A tryptophan stands out among the phenylalanines and glutamates on a helical face of the target, a RelE/ParE family toxin from a type II toxin-antitoxin system of Myxococcota.

Target sequence: MRRRSADQVHYSEEAENDLFEIGVYTWSEWGEEQFVKYIALLRETCEDIIPHKYRLARSVPKRPELLRWRCERHVIFFRKVNDGFEIVRVLHDRMLPSNHL

The starting minibinder, 89 residues long: MSERLLKIAKEYAEKMDSKIYVKVFRDKKTGNLVYAFYVPLKRKLKRPFDYGSDDVHEIRRIIFIFFPNREVAEKNLEKILEELLKALQ

Computed backbone of the complex, before any changes:
């Protein structure tokens, strides 16, 4: 189960940049300990939780192929692909997705 | 960001067939400038990446490297990236 989830999750370049910016911001505001915890939580959600529970995810309005999953202050936008999942964006919950998707 | 650090990051990004994200930011708790590097791993490591440094954070196959100042970054970045490249091969 878990082995297949780890092998099936791909991150877009935009999502990689989103994660980097989140890491920098989190460290800048709250330091190393919070950075480690929060990045680990986001990665666990993307790689362990979403592949197991994606059928419970809500869709994005007007983009039915795009699914969203809230993780604390961020929303993970993702889609099912042939061999797993693609993480498309990881955006702060105050940002509307229409201009960032 | 120093020209030397950018040159090292570009060199290893090419060797790894990847991007290396780079930023200098101010840590609000300490007031120090932090030199940040992020290496997304596009493929599995073929050998353990066992670099014992407080500056390196490997979290579920992504590598963040945060240096407390420019001097530490210039001393250590190339060695860290070389060991990571070896672990990918």
């Amino acid at each position: 189960m878990r082995r297949r989830s780890a092998d099936q999750v791909h991150y877009s370049e935009e999502a990689e940049n989103d994660l980097f910016e989140i890491g920098v911001y989190t460290w800048s505001e709250w330091g190393e300990e919070q950075f480690v915890k929060y990045i680990a939580l986001l990665r666990e959600t993307c790689e362990d939780i979403i592949p197991h529970k994606y059928r419970l995810a809500r869709s994005v309005p007007k983009r039915p192929e795009l699914l969203r999953w809230r993780c604390e202050r961020h929303v993970i936008f993702f889609r099912k692909v042939n061999d797993g999942f693609e993480i498309v964006r990881v955006l702060h919950d105050r940002m509307l997705p229409s201009n960032h998707l | 960001m120093s020209e030397r650090l950018l040159k090292i990051a570009k060199e290893y990004a090419e060797k790894m067939d990847s991007k290396i994200y780079v930023k200098v930011f101010r840590d609000k708790k300490t007031g120090n400038l932090v030199y940040a590097f992020y290496v997304p791993l596009k493929r599995k490591l073929k050998r353990p990446f066992d670099y014992g440094s407080d500056d390196v954070h490997e979290i579920r196959r992504i590598i963040f490297i945060f240096f407390p100042n420019r001097e530490v970054a210039e001393k250590n970045l190339e060695k860290i990236l070389e060991e990571l490249l070896k672990a990918l091969q």

All structures and binding outcomes here are computed predictions, and none is measured experimentally.

The binder lays its strands across target Phe20, Trp27 and Phe35, with salt bridges around the edges. Below, target residues are always labelled as such, and all others belong to the binder. Each mutant is made from the incumbent, the best design so far, and compared with it. Its mutations carry forward only if it wins.

Do isoleucine 59 to leucine, arginine 60 to glycine and phenylalanine 64 to tyrosine weaken or strengthen the binder's grip?

Result: They weaken the predicted grip. Positions 59 and 64 both leave target Phe35 and Ile39, and glycine cannot keep Arg60's salt bridge to target Asp48. The binder shifts, and Tyr21 loses contacts too. Any of the mutations could be responsible.

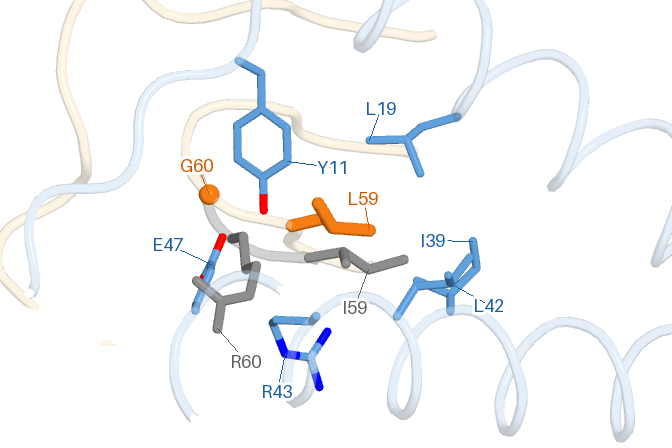
Isoleucine 59 to leucine and arginine 60 to glycine near target Tyr11, Arg43 and Glu47, with the old binder overlaid on the new pose, old side chains gray, new ones orange and target residues blue. Each close-up shows one of several predicted models, with close polar atoms joined by dashes; a bond that most other predictions lack is treated as absent in the text.

Does the mutant with lysine 23 to tyrosine, aspartate 27 to asparagine and phenylalanine 64 to alanine weaken or strengthen the association?

Result: It greatly weakens the predicted association. The binder cannot be placed reliably, so its new contacts are unknown. Removing Lys23's charge beside target Glu21 and Phe64's ring from the hydrophobic centre are plausible causes.

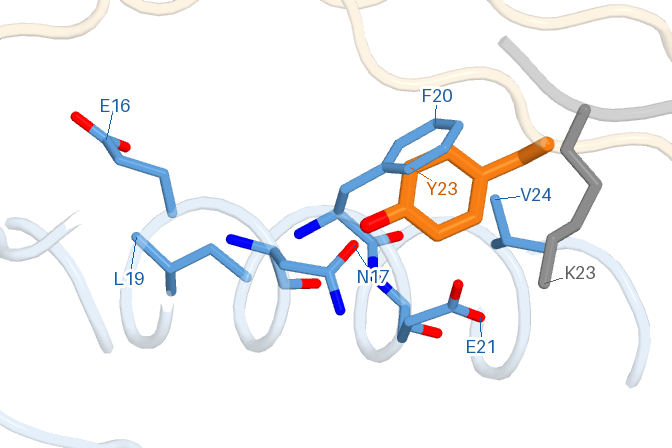
Lysine 23 to tyrosine, with the mutant overlaid on the earlier pose near target Phe20, Glu21 and Val24.

What is the binding outcome of tyrosine 21 to isoleucine, phenylalanine 25 to arginine and isoleucine 62 to alanine?

Result: A large predicted reduction. Arg25 pairs with target Glu21 but abandons target Trp27 and Ser28, and neighbouring hydrogen bonds to both disappear, suggesting that Phe25 helps seat this strand. Ile21 no longer reaches target Glu16, and Ala62 only grazes target Arg43.

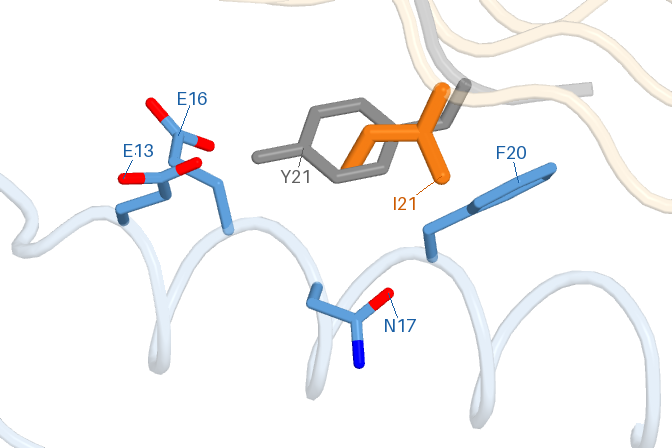
Tyrosine 21 to isoleucine beside target Glu16, Asn17 and Phe20.

Do lysine 23 to histidine and lysine 29 to tyrosine help, hurt or make no difference?

Result: They hurt predicted binding badly. His23 still touches target Phe20 and Val24 but, being shorter and mostly neutral, forms no salt bridge with target Glu21. Position 29 moves from target Trp30 to Glu29, and the binder's backbone hydrogen bonds to target Ser28 are lost.

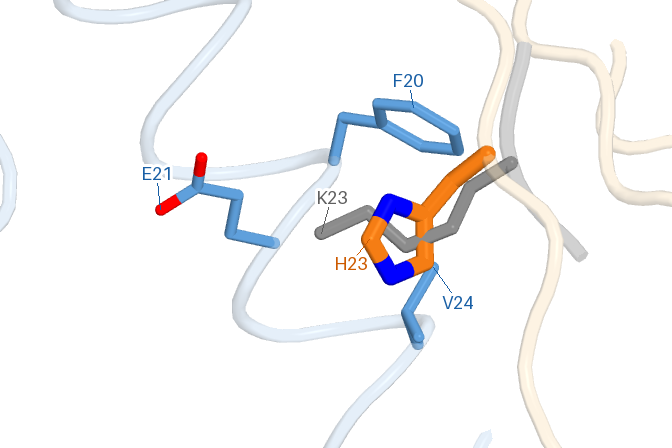
Lysine 23 to histidine beside target Phe20, Glu21 and Val24.

How would you characterise binding after alanine 36 to methionine and lysine 44 to histidine?

Result: Predicted binding is impaired. Met36 reaches beyond target Phe20 to Trp27 and Phe35, while His57 loses its hold on the latter rings. Position 44 has no lasting contact in either form, so crowding by methionine seems the likelier cause.

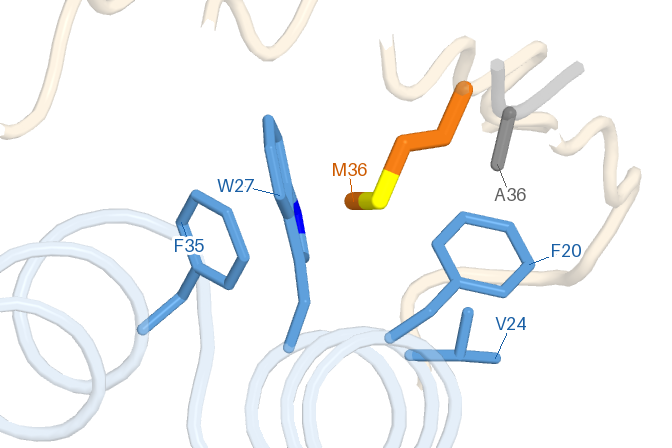
Alanine 36 to methionine among target Phe20, Trp27 and Phe35.

Is the grip weaker or stronger with tyrosine 21 to methionine, lysine 23 to leucine and isoleucine 62 to glutamate?

Result: The modelled grip is much weaker. Met21 and Leu23 keep their packing partners, but the salt bridge to target Glu21 goes. Glu62 gains one with target Arg43, which loses its hydrogen bond to Arg60's backbone. The new charge pair apparently cannot cover the losses.

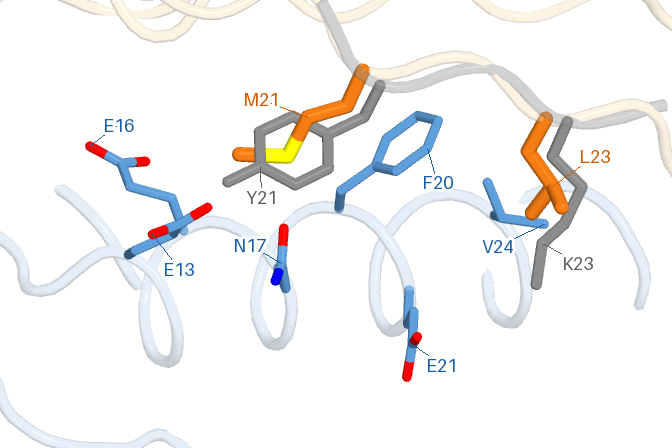
Tyrosine 21 to methionine and lysine 23 to leucine near target Glu16, Phe20 and Glu21.

Does combining lysine 44 to arginine with phenylalanine 66 to methionine weaken or strengthen the association?

Result: It greatly weakens the computed association. Phe66 rests against target Trp27 and Phe35, whereas Met66 keeps only the tryptophan, and the binder slides. Position 44 still has no stable partner, which points to the missing ring.

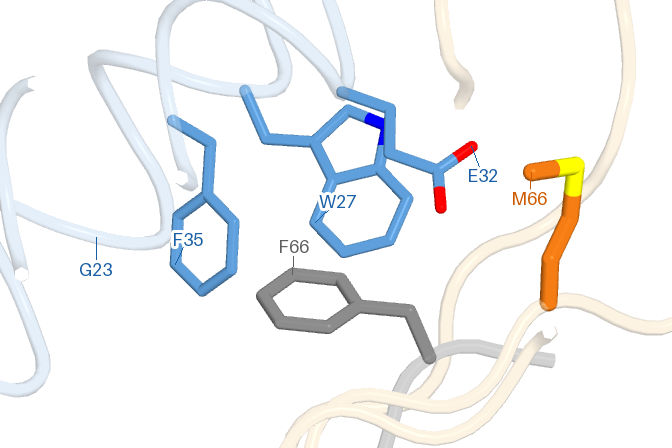
Phenylalanine 66 to methionine near target Trp27 and Phe35.

What happens to binding with arginine 26 to methionine, isoleucine 62 to leucine and phenylalanine 66 to methionine?

Result: A predicted reduction. Met26 preserves the hydrogen bond to target Ser28, which uses the binder's backbone. Leu62 leaves target Arg43, Met66 again misses target Phe35, and Phe64 loses target Ile39, suggesting a looser hydrophobic centre.

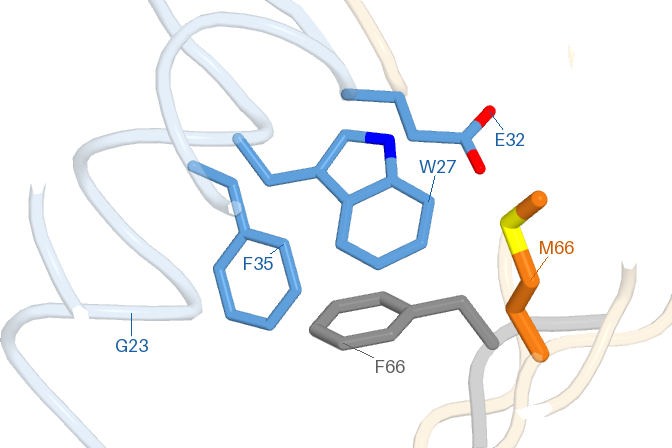
Phenylalanine 66 to methionine with target Trp27, Glu32 and Phe35.

How would you rate arginine 26 to lysine with phenylalanine 66 to leucine: helps, hurts or neutral?

Result: It hurts predicted binding. The backbone bond at position 26 survives again, but Leu66 finds no lasting contact, and Tyr21 slips off target Glu16 and Asn17. Hydrophobicity alone seems a poor substitute for Phe66's flat ring.

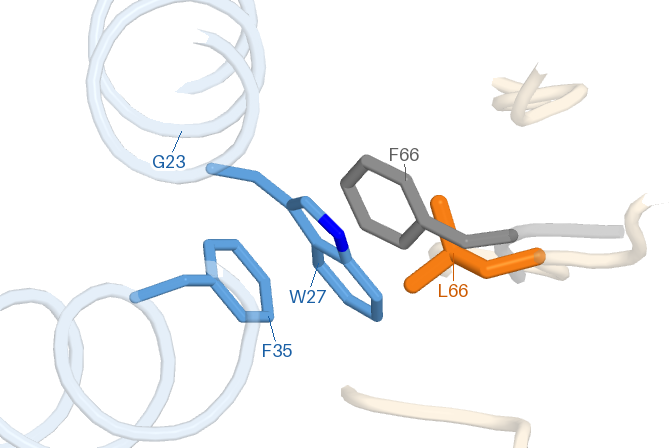
Phenylalanine 66 to leucine near target Gly23, Trp27 and Phe35.

How would you describe binding after arginine 61 to lysine and phenylalanine 64 to tryptophan?

Result: Predicted binding improves, and this mutant becomes the incumbent. Trp64 keeps target Phe20, Phe35 and Ile39 and adds target Leu19 and Gly23. Glycine leaves room on a helix surface, which the larger ring plausibly fills. Lys61 gives up a salt bridge to target Glu47 but escapes the like charge of target Arg43, so either mutation may contribute.

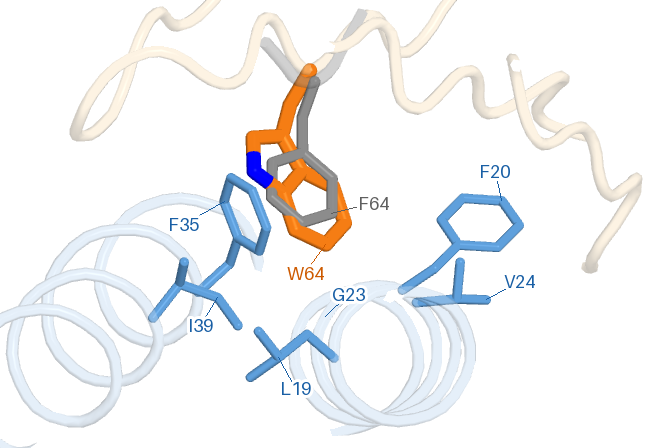
Phenylalanine 64 to tryptophan among target Leu19, Phe20, Gly23, Phe35 and Ile39.

Do lysine 23 to asparagine, lysine 28 to threonine and phenylalanine 66 to leucine loosen or tighten the grip?

Result: They loosen the predicted grip severely. Replacing the lysines removes salt bridges to target Glu21 and Glu29. This time Leu66 retains target Trp27 and Phe35, so the lost charges offer the more visible explanation.

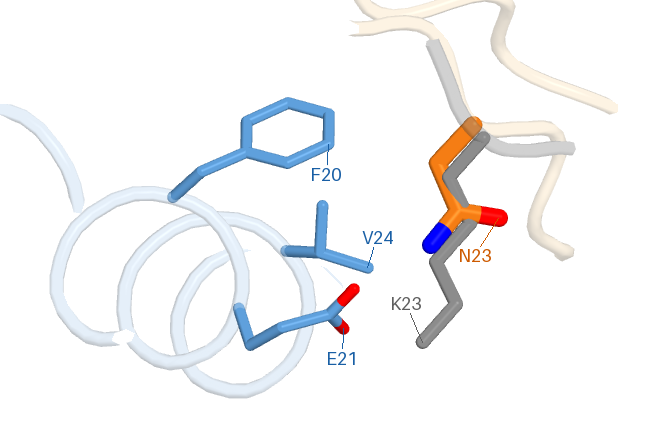
Lysine 23 to asparagine beside target Phe20, Glu21 and Val24.

Does the mutant with alanine 36 to valine and phenylalanine 37 to isoleucine weaken or strengthen the association?

Result: It greatly weakens the modelled association. Val36 still meets target Phe20, and position 37 loses only a glancing touch. Some polar links to target Glu16 and Arg43 vanish elsewhere, but the local contacts do not explain so large a drop.

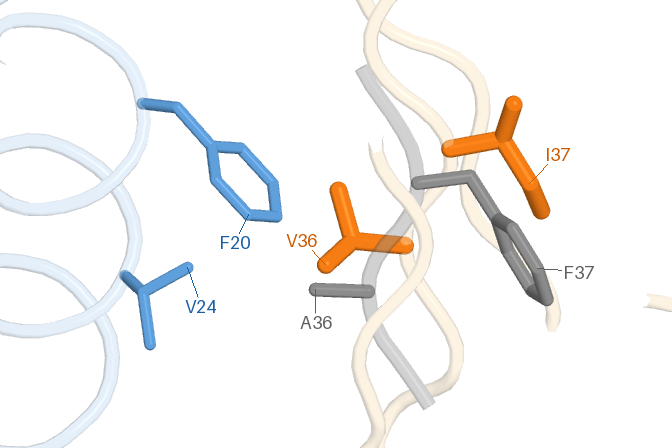
Alanine 36 to valine and phenylalanine 37 to isoleucine near target Phe20 and Val24.

What is the binding outcome of tyrosine 21 to phenylalanine, histidine 57 to tyrosine and isoleucine 62 to glycine?

Result: A predicted improvement, making this the incumbent. Phe21 sheds a hydrogen bond to target Glu13's backbone but keeps the ring's packing. Tyr57, like histidine, lies against target Trp27, Phe35 and Val36 and hydrogen-bonds to target Glu32. Gly62 largely withdraws from target Arg43, which now bonds to Tyr38, while Lys61 reaches the backbone of target Val9. No single mutation can take the credit.

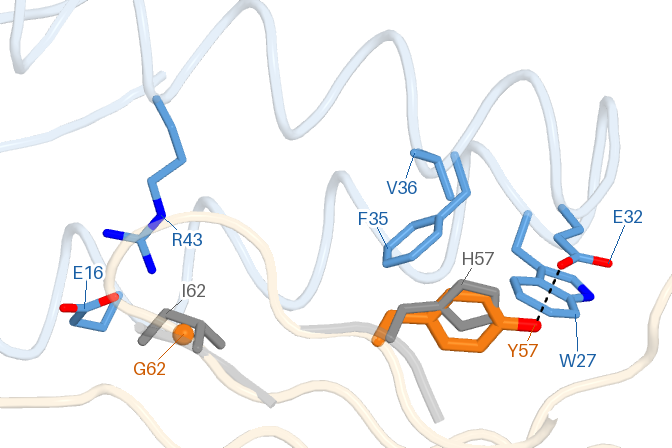
Histidine 57 to tyrosine and isoleucine 62 to glycine with target Trp27, Glu32, Phe35 and Arg43.

Do phenylalanine 21 to serine, lysine 23 to tyrosine and phenylalanine 66 to valine help, hurt or make no difference?

Result: They hurt predicted binding badly. The binder docks differently, with Ser21 and Tyr23 both bonding to target Arg43. Losing Phe21's ring against target Phe20 and Lys23's pairing with target Glu21 may free the first strand to move. Val66 also loses target Phe35.

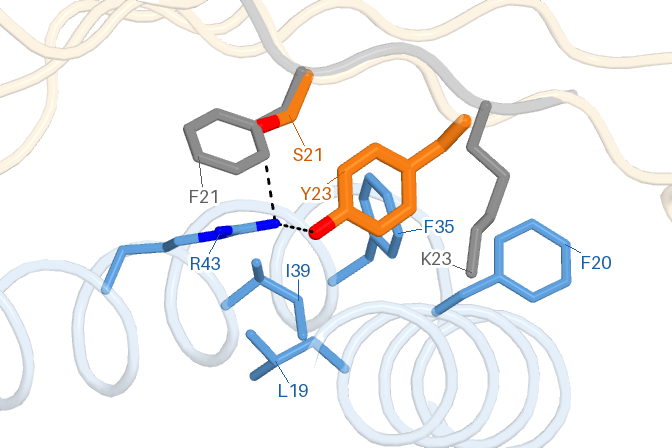
Lysine 23 to tyrosine and phenylalanine 21 to serine near target Phe20, Phe35 and Arg43, with the old binder overlaid on the new pose.

How would you characterise binding after arginine 26 to lysine, leucine 41 to proline and tryptophan 64 to isoleucine?

Result: Predicted binding is severely impaired. Ile64 reaches target Phe20 and Phe35 but not target Leu19, Gly23 or Ile39, probably leaving the centre underfilled. Lys26 keeps its backbone bond, and Pro41 only brushes target Glu16, though proline could also constrain its loop.

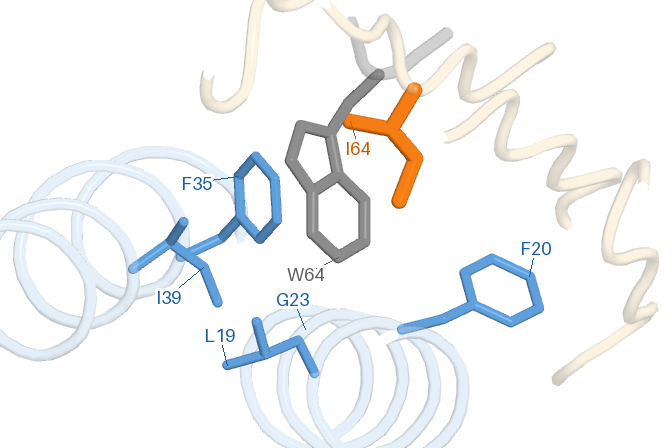
Tryptophan 64 to isoleucine among target Leu19, Phe20, Gly23, Phe35 and Ile39.

Is the grip weaker or stronger with tyrosine 57 to histidine, arginine 60 to lysine and tryptophan 64 to valine?

Result: The computed grip is much weaker. His57 still bonds to target Glu32 and Lys60 to target Asp48, but the salt bridge to target Glu47 goes. Val64 touches only target Phe35, and positions 57 and 59 lose their packing, which the surviving polar links apparently cannot offset.

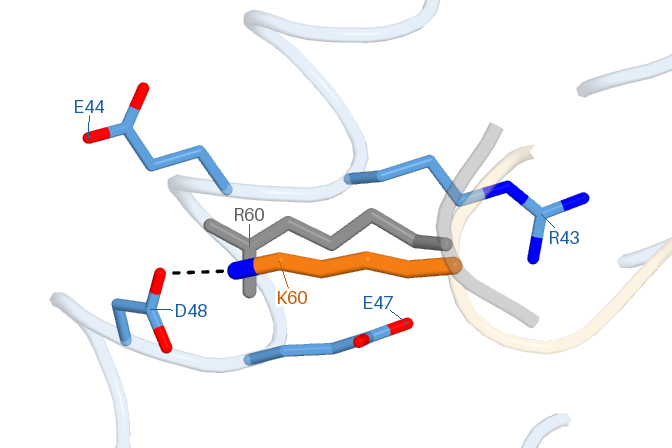
Arginine 60 to lysine beside target Arg43, Glu44, Glu47 and Asp48.

Does combining tyrosine 38 to histidine with tryptophan 64 to isoleucine weaken or strengthen the association?

Result: It weakens the predicted association. His38 keeps the hydrogen bond to target Glu16 but not the one to target Arg43. The binder shifts, and Ile64 sits by target Glu16 and Phe20, away from target Phe35 and Ile39, again suggesting that it is too small.

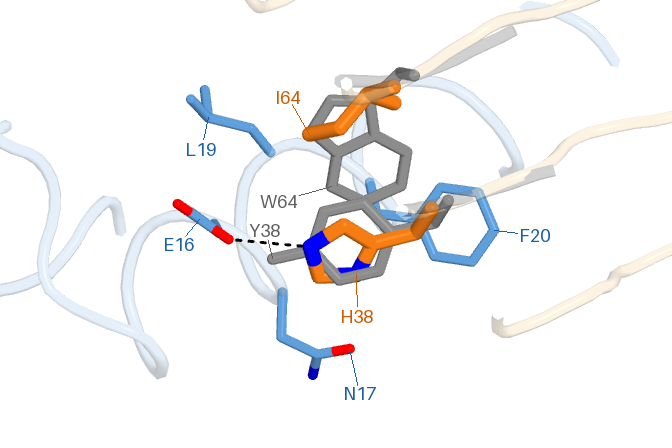
Tryptophan 64 to isoleucine and tyrosine 38 to histidine near target Glu16, Asn17 and Phe20, with the old binder overlaid on the new pose.

What happens to binding with alanine 36 to methionine, tyrosine 38 to glutamate and glycine 62 to glutamine?

Result: A predicted reduction. Glu38 lacks tyrosine's hydrogen bonds to target Glu16 and Arg43, although Gln62 picks up the latter. Met36 reaches target Trp27 as Tyr57 loses it, echoing the crowding suspected earlier.

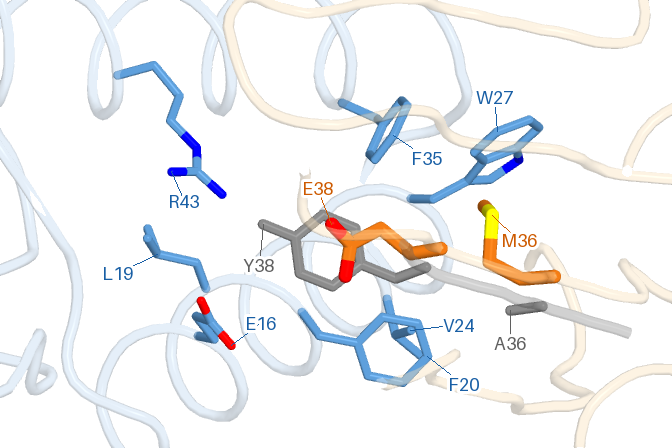
Tyrosine 38 to glutamate and alanine 36 to methionine with target Glu16, Phe20, Trp27 and Arg43.

How would you rate tyrosine 38 to arginine with arginine 60 to tyrosine: helps, hurts or neutral?

Result: It hurts predicted binding. Arg38 gains a salt bridge to target Glu16 but brings positive charge close to target Arg43. Tyr60 replaces salt bridges to target Glu47 and Asp48 with a hydrogen bond to the aspartate, probably a poorer match for this acidic patch.

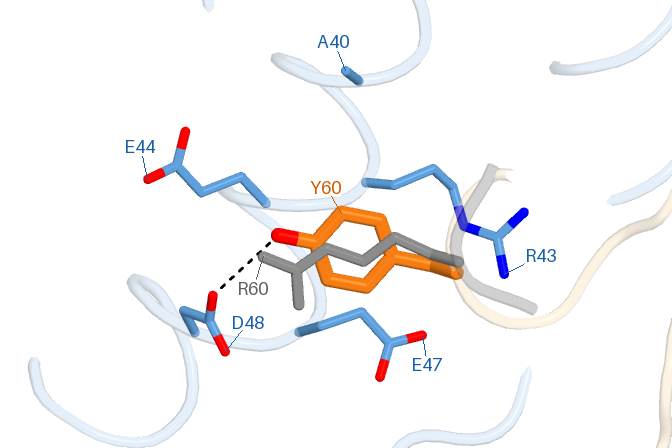
Arginine 60 to tyrosine beside target Arg43, Glu44, Glu47 and Asp48.

The best design overall carries tyrosine 21 to phenylalanine, histidine 57 to tyrosine, arginine 61 to lysine, isoleucine 62 to glycine and phenylalanine 64 to tryptophan. It is predicted to bind far better than the start, with a confidently modelled interface.

Final sequence: MSERLLKIAKEYAEKMDSKIFVKVFRDKKTGNLVYAFYVPLKRKLKRPFDYGSDDVYEIRKGIWIFFPNREVAEKNLEKILEELLKALQ

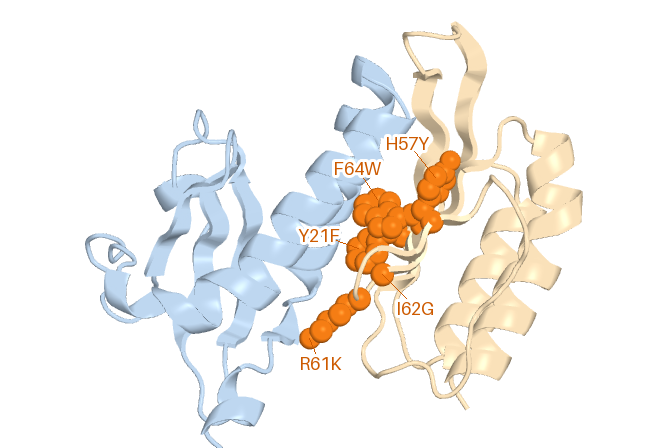
The whole final complex, with the target pale blue, the binder pale orange and side chains that differ from the start as orange spheres.

Against this target, the predictions favor a broad aromatic centre: tryptophan at 64 over target Gly23 and its hydrophobic neighbours, Phe66 and Tyr57 against target Trp27 and Phe35, Phe25 along target Val24 and Trp27, and a ring at 21 beside target Phe20. Alanine is preferred at 36, and position 62 can do without a side chain.

Around that centre, they favor positive charges facing the target's acids: Lys23 for target Glu21, Lys28 for target Glu29, and Arg60 for target Glu47 and Asp48. Neutral Tyr38 suits the gap between oppositely charged target Glu16 and Arg43, and backbone hydrogen bonds hold the first strand's end to target Ser28.

They disfavor aliphatic replacements at 64 and 66, added bulk at 36, either charge at 38, and loss of the positive charge at 23 or 60. Because every mutant combines mutations, each of these preferences remains an inference.